Engineer: A histidine sits on a loop just ahead of a helix in our target, a pterin-binding domain-containing protein. How does the minibinder meet it?

Target: MDAMVTLLLDHAQLEISLSATERALAFRRTSIRVERSSIVKVQLTDDPWTWLRGVRARGTFLPGFTALGTWRTETGDDFVAVRGRRLPGVVIDLDGEGEFERLVISTRHGLALTRALRLNLDEAAEAVELGAEPAKEPQRTPRPASRPAPAI

Starting binder: MARKRRERFRPKLIVLDDEEIIEISSGGEFYFEGPSPKWIPIFERFKDLIREVRSEREWRRLRERIRRAIERARRR

Analyst: That is His109, which lies against binder Leu16 and Ile21. The binder's first strand pairs with target Leu7 and Leu9, and its second helix adds salt bridges. All structures and outcomes here are computed predictions about the interface, not measurements.

Engineer: The first step is R10A/G28E. Neither binder residue has a steady target contact.

Analyst: As a predicted binder it is about level with the start, which remains the baseline. Neither replacement finds a partner, though the pose shifts.

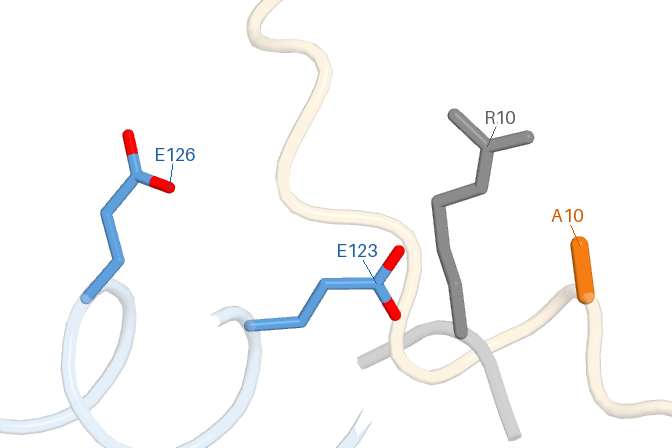
R10A near target Glu123 and Glu126, with the old side chain gray, the new one orange and target residues blue. Each close-up shows one of several predicted models, with close polar atoms joined by dashes; only those that persist from model to model count as bonds in the text.

Engineer: What about I14V/D18S? Binder Ile14 pairs with the backbone of target Leu9, and Asp18 rests on target Ala3.

Analyst: This is a better predicted binder and becomes the baseline. Val14 keeps the pairing. Ser18 touches target Met4 and bonds backbone to backbone with Arg108, while its neighbors bond to target Thr107 and His109. A small, neutral residue may let this loop settle closer, though I14V could contribute.

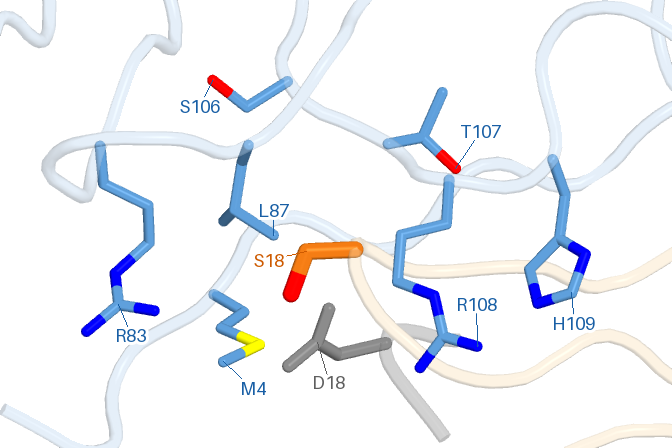
D18S beside target Met4, Thr107, Arg108 and His109.

Engineer: Next is V15I/L49A. Binder Val15 lies against target Leu8, while Leu49 has no stable contact.

Analyst: The result is a far poorer predicted binder. Ile15 only grazes the target strand, the binder moves, and its loop loses the bonds to target Thr107 and Arg108. The extra bulk may disturb strand pairing, or Ala49 may weaken the binder's fold.

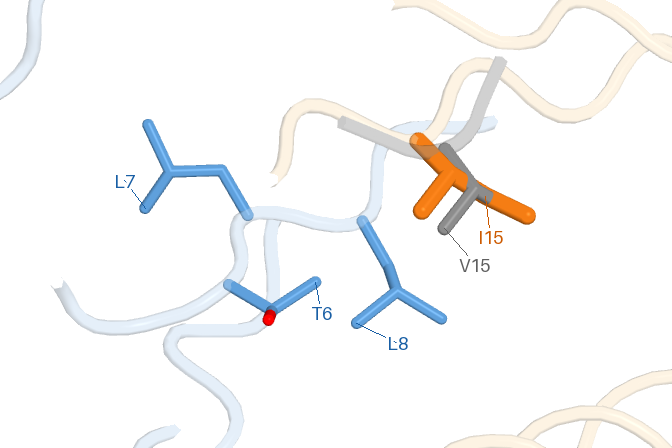
V15I beside target Thr6, Leu7 and Leu8.

Engineer: And E7R/F9L/I21M? Binder Glu7 has no steady partner, Phe9 touches target His11, and Ile21 touches His109.

Analyst: They give a better predicted binder, so all three join the baseline. Arg7 and Leu9 make no lasting contact, but Met21 reaches both target His109 and Ala112, and binder Leu16 regains His109. Methionine's longer, flexible chain plausibly suits that patch, although its share isn't isolated.

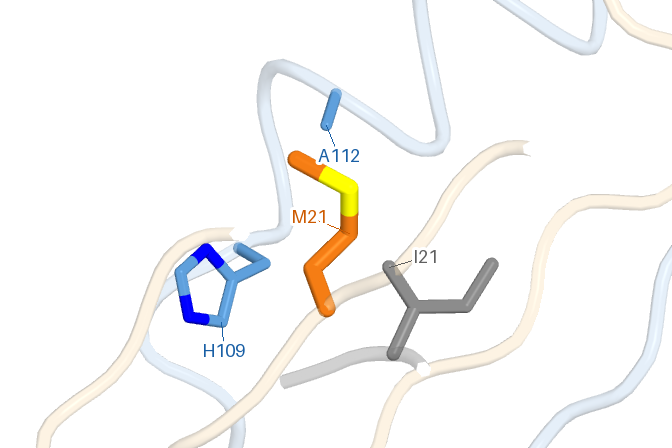
I21M against target His109 and Ala112.

Engineer: Then V15I/S18D, where binder Val15 contacts target Leu8 and Ser18 bonds to the backbone of Arg108.

Analyst: That makes a much poorer predicted binder. Ile15 still touches Leu8, and Asp18 forms a salt bridge with target Arg83. But the pose shifts, binder Leu16 and Asp17 leave target Thr107, and Glu19 loses its salt bridge to Arg108. The new charge pair apparently cannot compensate.

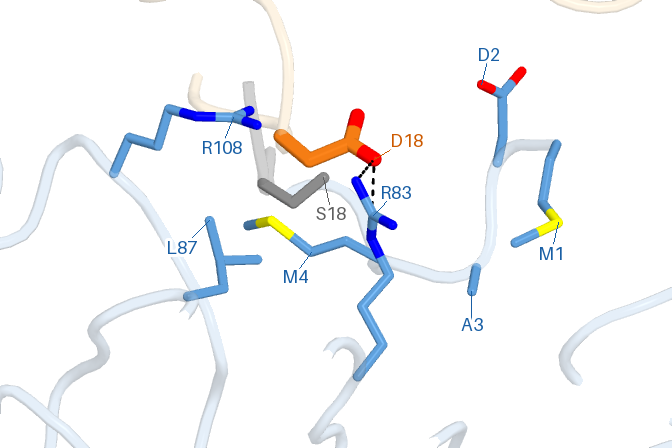
S18D among target Met4, Arg83 and Arg108.

Engineer: V15I/L16I/S18D repeats that pair and also replaces binder Leu16, which pairs with target Leu7 and nestles against it, Thr107, His109 and Leu113.

Analyst: Again it is a far poorer predicted binder than the baseline. Ile16 keeps the backbone bond but stops packing against Leu7 and Thr107, and Ile15 hardly meets the target. Branching next to the backbone may fit this space less well than leucine's shape.

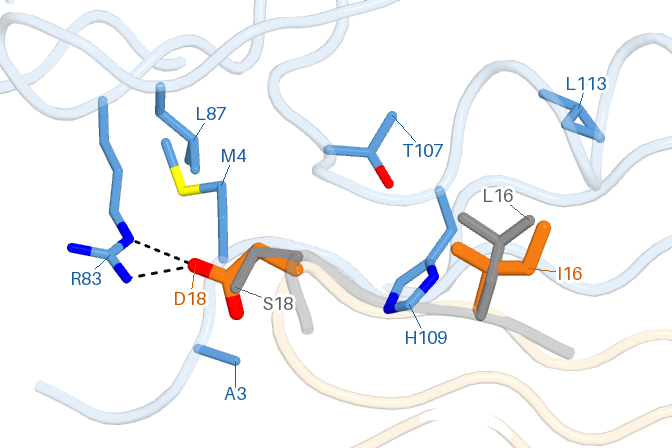
L16I and S18D near target Met4, Thr107, His109 and Leu113.

Engineer: How does P11K/S26P/E33H fare? Binder Pro11 sits on target Leu121 and bonds to the backbone of Asp122. Ser26 also hydrogen-bonds to Asp122, and Glu33 brushes His109.

Analyst: It comes out a much poorer predicted binder. Lys11 and Pro26 hold no steady contact, and His33 still only brushes His109. Losing the hold on the target's Asp122 loop is the likely cost, since proline has no hydroxyl to offer and lysine lacks proline's rigidity.

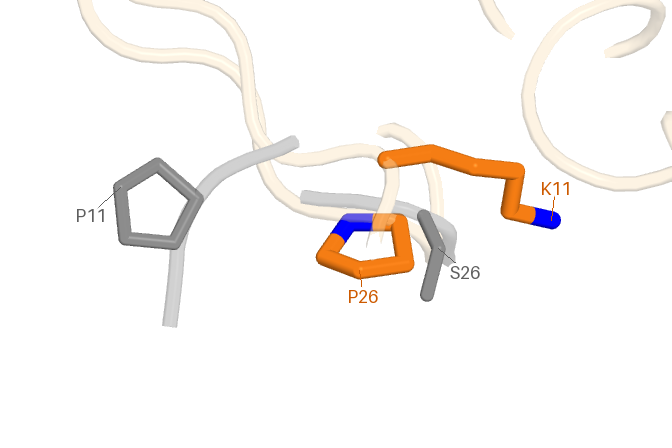
P11K and S26P, with no target residue close enough to draw.

Engineer: Now L16I/S18D, with Val15 left alone. Binder Leu16 spans target Leu7 to Leu113, and Ser18 holds Arg108.

Analyst: The pair is a far poorer predicted binder. Ile16 again gives up packing on Leu7 and Thr107, and Asp18 only touches target Met4 as the pose moves. So a large drop does not require V15I.

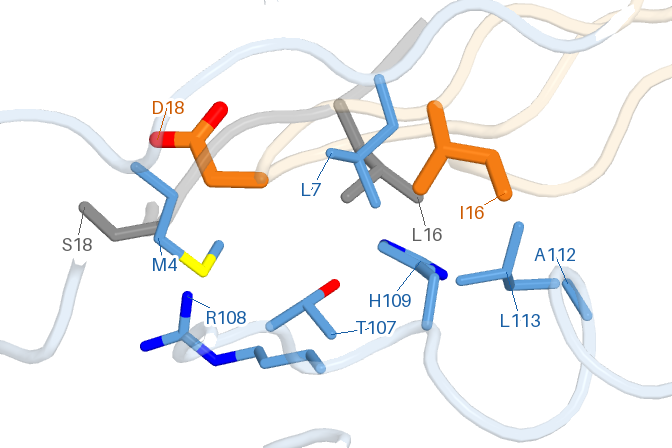
L16I and S18D near target Met4, Leu7, Arg108 and His109.

Engineer: In E23N/K38A, binder Glu23 just skims target Ala112, and Lys38 skims Ala3.

Analyst: This design is a much poorer predicted binder. Neither replacement has a steady contact, and the shifted binder loses backbone bonds to target Thr107 and Arg108. Such faint original contacts don't explain so large an effect.

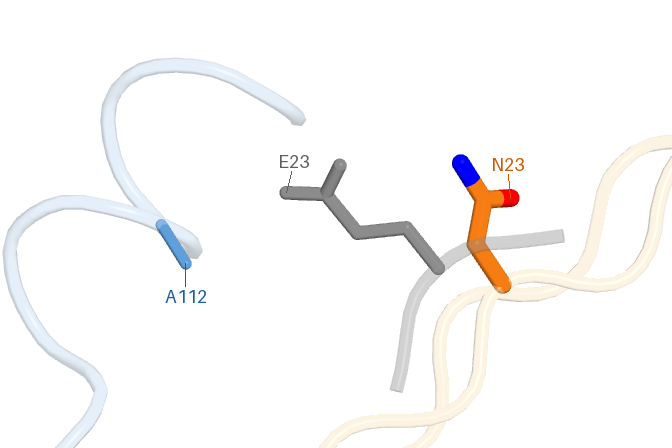
E23N near target Ala112.

Engineer: What of E56K/R63Q? Binder Glu56 hydrogen-bonds to target His11, while Arg63 salt-bridges Asp10 and leans on Gln13.

Analyst: We get a far poorer predicted binder. Lys56 leaves His11, and Gln63 bonds to that histidine's backbone but cannot form a salt bridge. Binder Arg67 takes over the bridge to Asp10, yet Trp59 loses that aspartate. The original charges probably help position this helix.

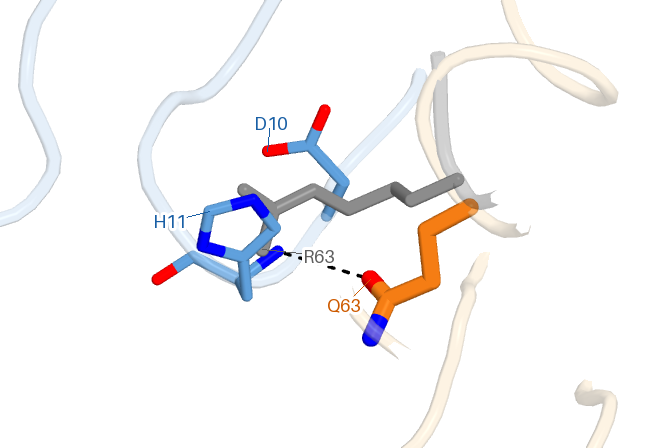
R63Q beside target Asp10 and His11.

Engineer: The next step, V15I/L16I, keeps Ser18 and replaces the binder residues lying on target Leu8 and across Leu7, Thr107, His109 and Leu113.

Analyst: It too is a much poorer predicted binder. Ile15 barely reaches the target strand. Ile16 keeps Leu7 and gains Ala112 but loses Thr107, while binder Met21 comes off Ala112. The strand seems sensitive to shape even when it stays hydrophobic.

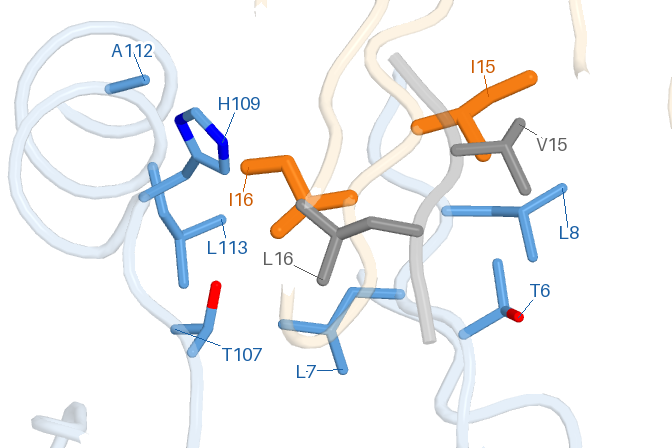
V15I and L16I near target Leu7, Leu8, Ala112 and Leu113.

Engineer: And L16I/E33H? Binder Leu16 has that same broad footprint, while Glu33 only grazes target His109.

Analyst: A poorer predicted binder, though by less than the other L16I combinations. Ile16 loses packing against target Leu7 and Thr107, and His33 has no steady partner. Every Ile16 variant so far misses Thr107, which suggests leucine fits better, though the replacement never comes alone.

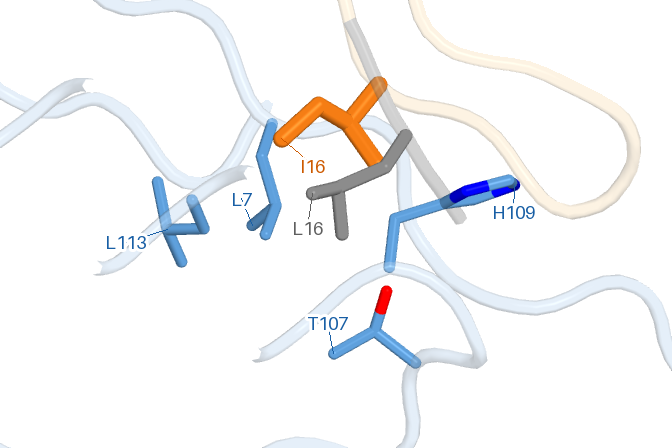
L16I among target Leu7, Thr107, His109 and Leu113.

Engineer: Consider K12M/E19M/E20Q. Binder Glu19 salt-bridges target Arg108 and bonds to His109 through its backbone. Lys12 lightly touches the target around Asp10 and Asp122, and Glu20 brushes His109.

Analyst: It is neither a better nor a poorer predicted binder, and the baseline stays. Met12 and Gln20 remain marginal. Met19 lies along Arg108, and its backbone bonds to both Arg108 and His109. Packing and backbone bonds may therefore stand in for the salt bridge.

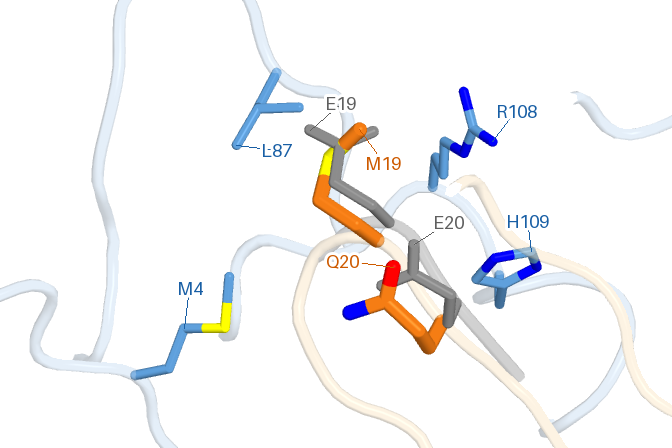
E19M and E20Q beside target Arg108 and His109.

Engineer: V14I/S18D/M21I restores three starting residues. Binder Val14 pairs with target Leu9, Ser18 with Arg108, and Met21 covers His109 and Ala112.

Analyst: The reversal is a poorer predicted binder. Ile14 adds contact with target Leu121, but Ile21 falls short of Ala112, Asp18 bonds to His109 instead of Arg108, and the binder loses Thr107. That fits a role for Ser18 and Met21 without separating them.

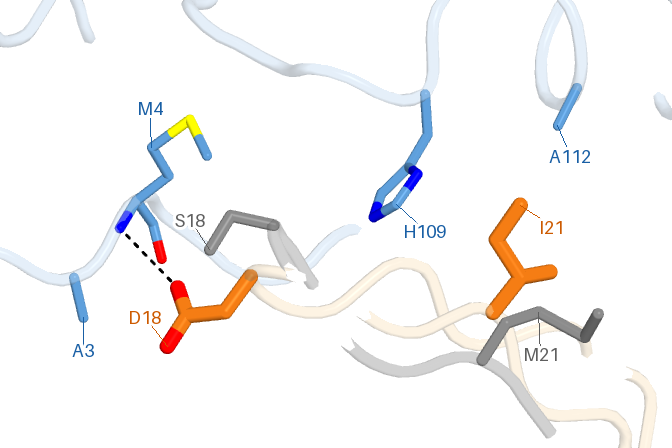
S18D and M21I near target Met4, His109 and Ala112.

Engineer: What happens with P11S/S18A/W39Y? Binder Pro11 holds target Leu121 and Asp122, Ser18 holds Arg108, and Trp39 rests on Thr6.

Analyst: That is a far poorer predicted binder. Its placement is too uncertain to read contacts from, so no single replacement can be blamed.

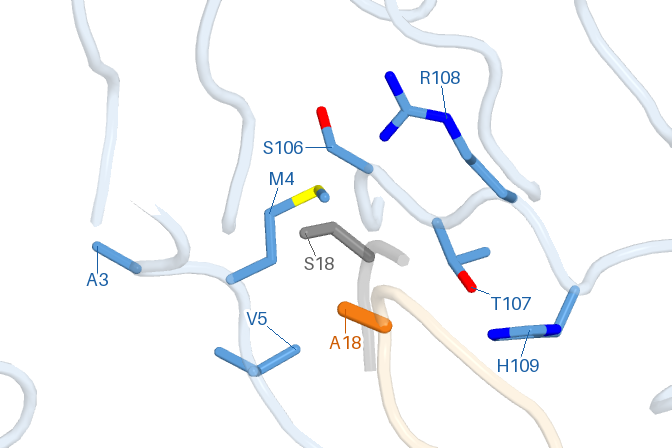
S18A near target Met4, Thr107 and Arg108.

Engineer: Then R10F/V53L. In this baseline, binder Arg10 salt-bridges target Asp122 and bonds to the backbone of Asn120, while Val53 skims Ala124.

Analyst: Together they yield a poorer predicted binder. Phe10 lies against target His11 instead, and Leu53 has no steady contact. An aromatic ring cannot replace those polar bonds, which likely explains the drop. Arg10 had no such partners in the starting design, which may be why R10A was tolerated there.

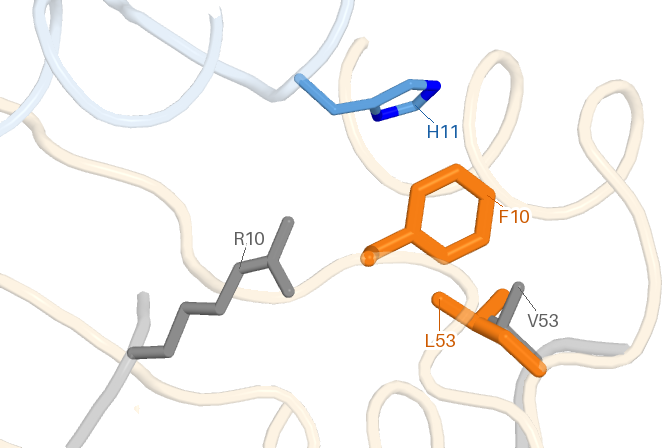
R10F and V53L, with target His11.

Engineer: And S18Y/V53I/E71S? Binder Ser18 bonds to target Arg108, Val53 skims Ala124, and Glu71 touches Ser19 and salt-bridges Arg23.

Analyst: The outcome is a much poorer predicted binder. Tyr18 reaches target Met4, Leu87 and Arg108, but the pose shifts and neighboring backbone bonds to Thr107 and His109 break. Ile53 and Ser71 have no steady contacts. The bulky ring, the lost salt bridge or both could be responsible.

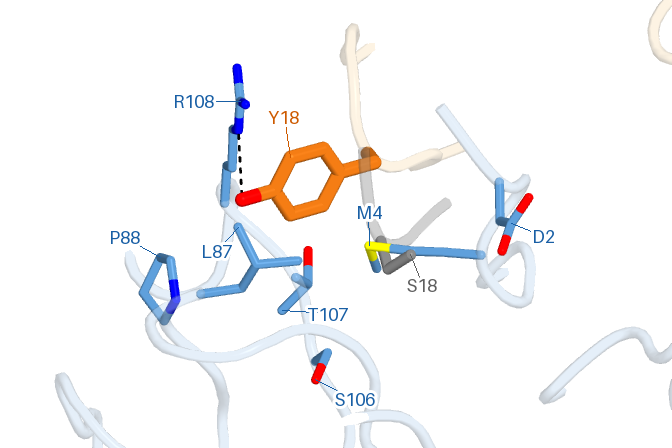
S18Y among target Met4, Leu87 and Arg108.

Engineer: Which design comes out best overall?

Analyst: The one carrying E7R/F9L/I14V/D18S/I21M. It is a far better predicted binder than the start, with a confidently modelled interface.

Final binder: MARKRRRRLRPKLVVLDSEEMIEISSGGEFYFEGPSPKWIPIFERFKDLIREVRSEREWRRLRERIRRAIERARRR

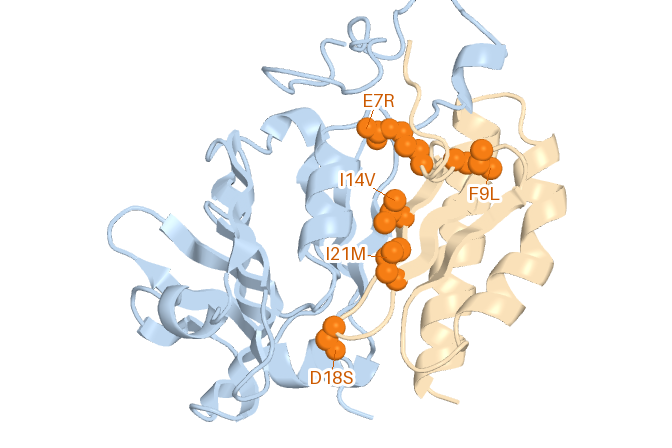
The final complex, with the target pale blue, the binder pale orange and side chains that differ from the start as orange spheres.

Engineer: So what does this target want?

Analyst: The predictions favor a binder strand paired with target Leu7 and Leu9, carrying compact Val14 and Val15, with Leu16 reaching Thr107, His109 and Leu113. They favor small, neutral Ser18 in a loop whose backbone follows target Thr107 to His109, then flexible, hydrophobic Met21 over His109 and Ala112. Binder position 19 appears to accept glutamate or methionine.

Around that core, they favor rigid Pro11 on target Leu121, and Arg10 and Ser26 as hydrogen-bond donors to the Asp122 loop. On the binder's helix, Glu56 meets target His11, Trp59 and Arg63 meet Asp10, and Arg67, Glu71 and Arg74 complement the charges of target Glu15, Arg23 and Glu22.

They disfavor isoleucine at binder positions 15 and 16, aspartate or tyrosine at 18, and removing those polar anchors, although every replacement is judged in combination with others.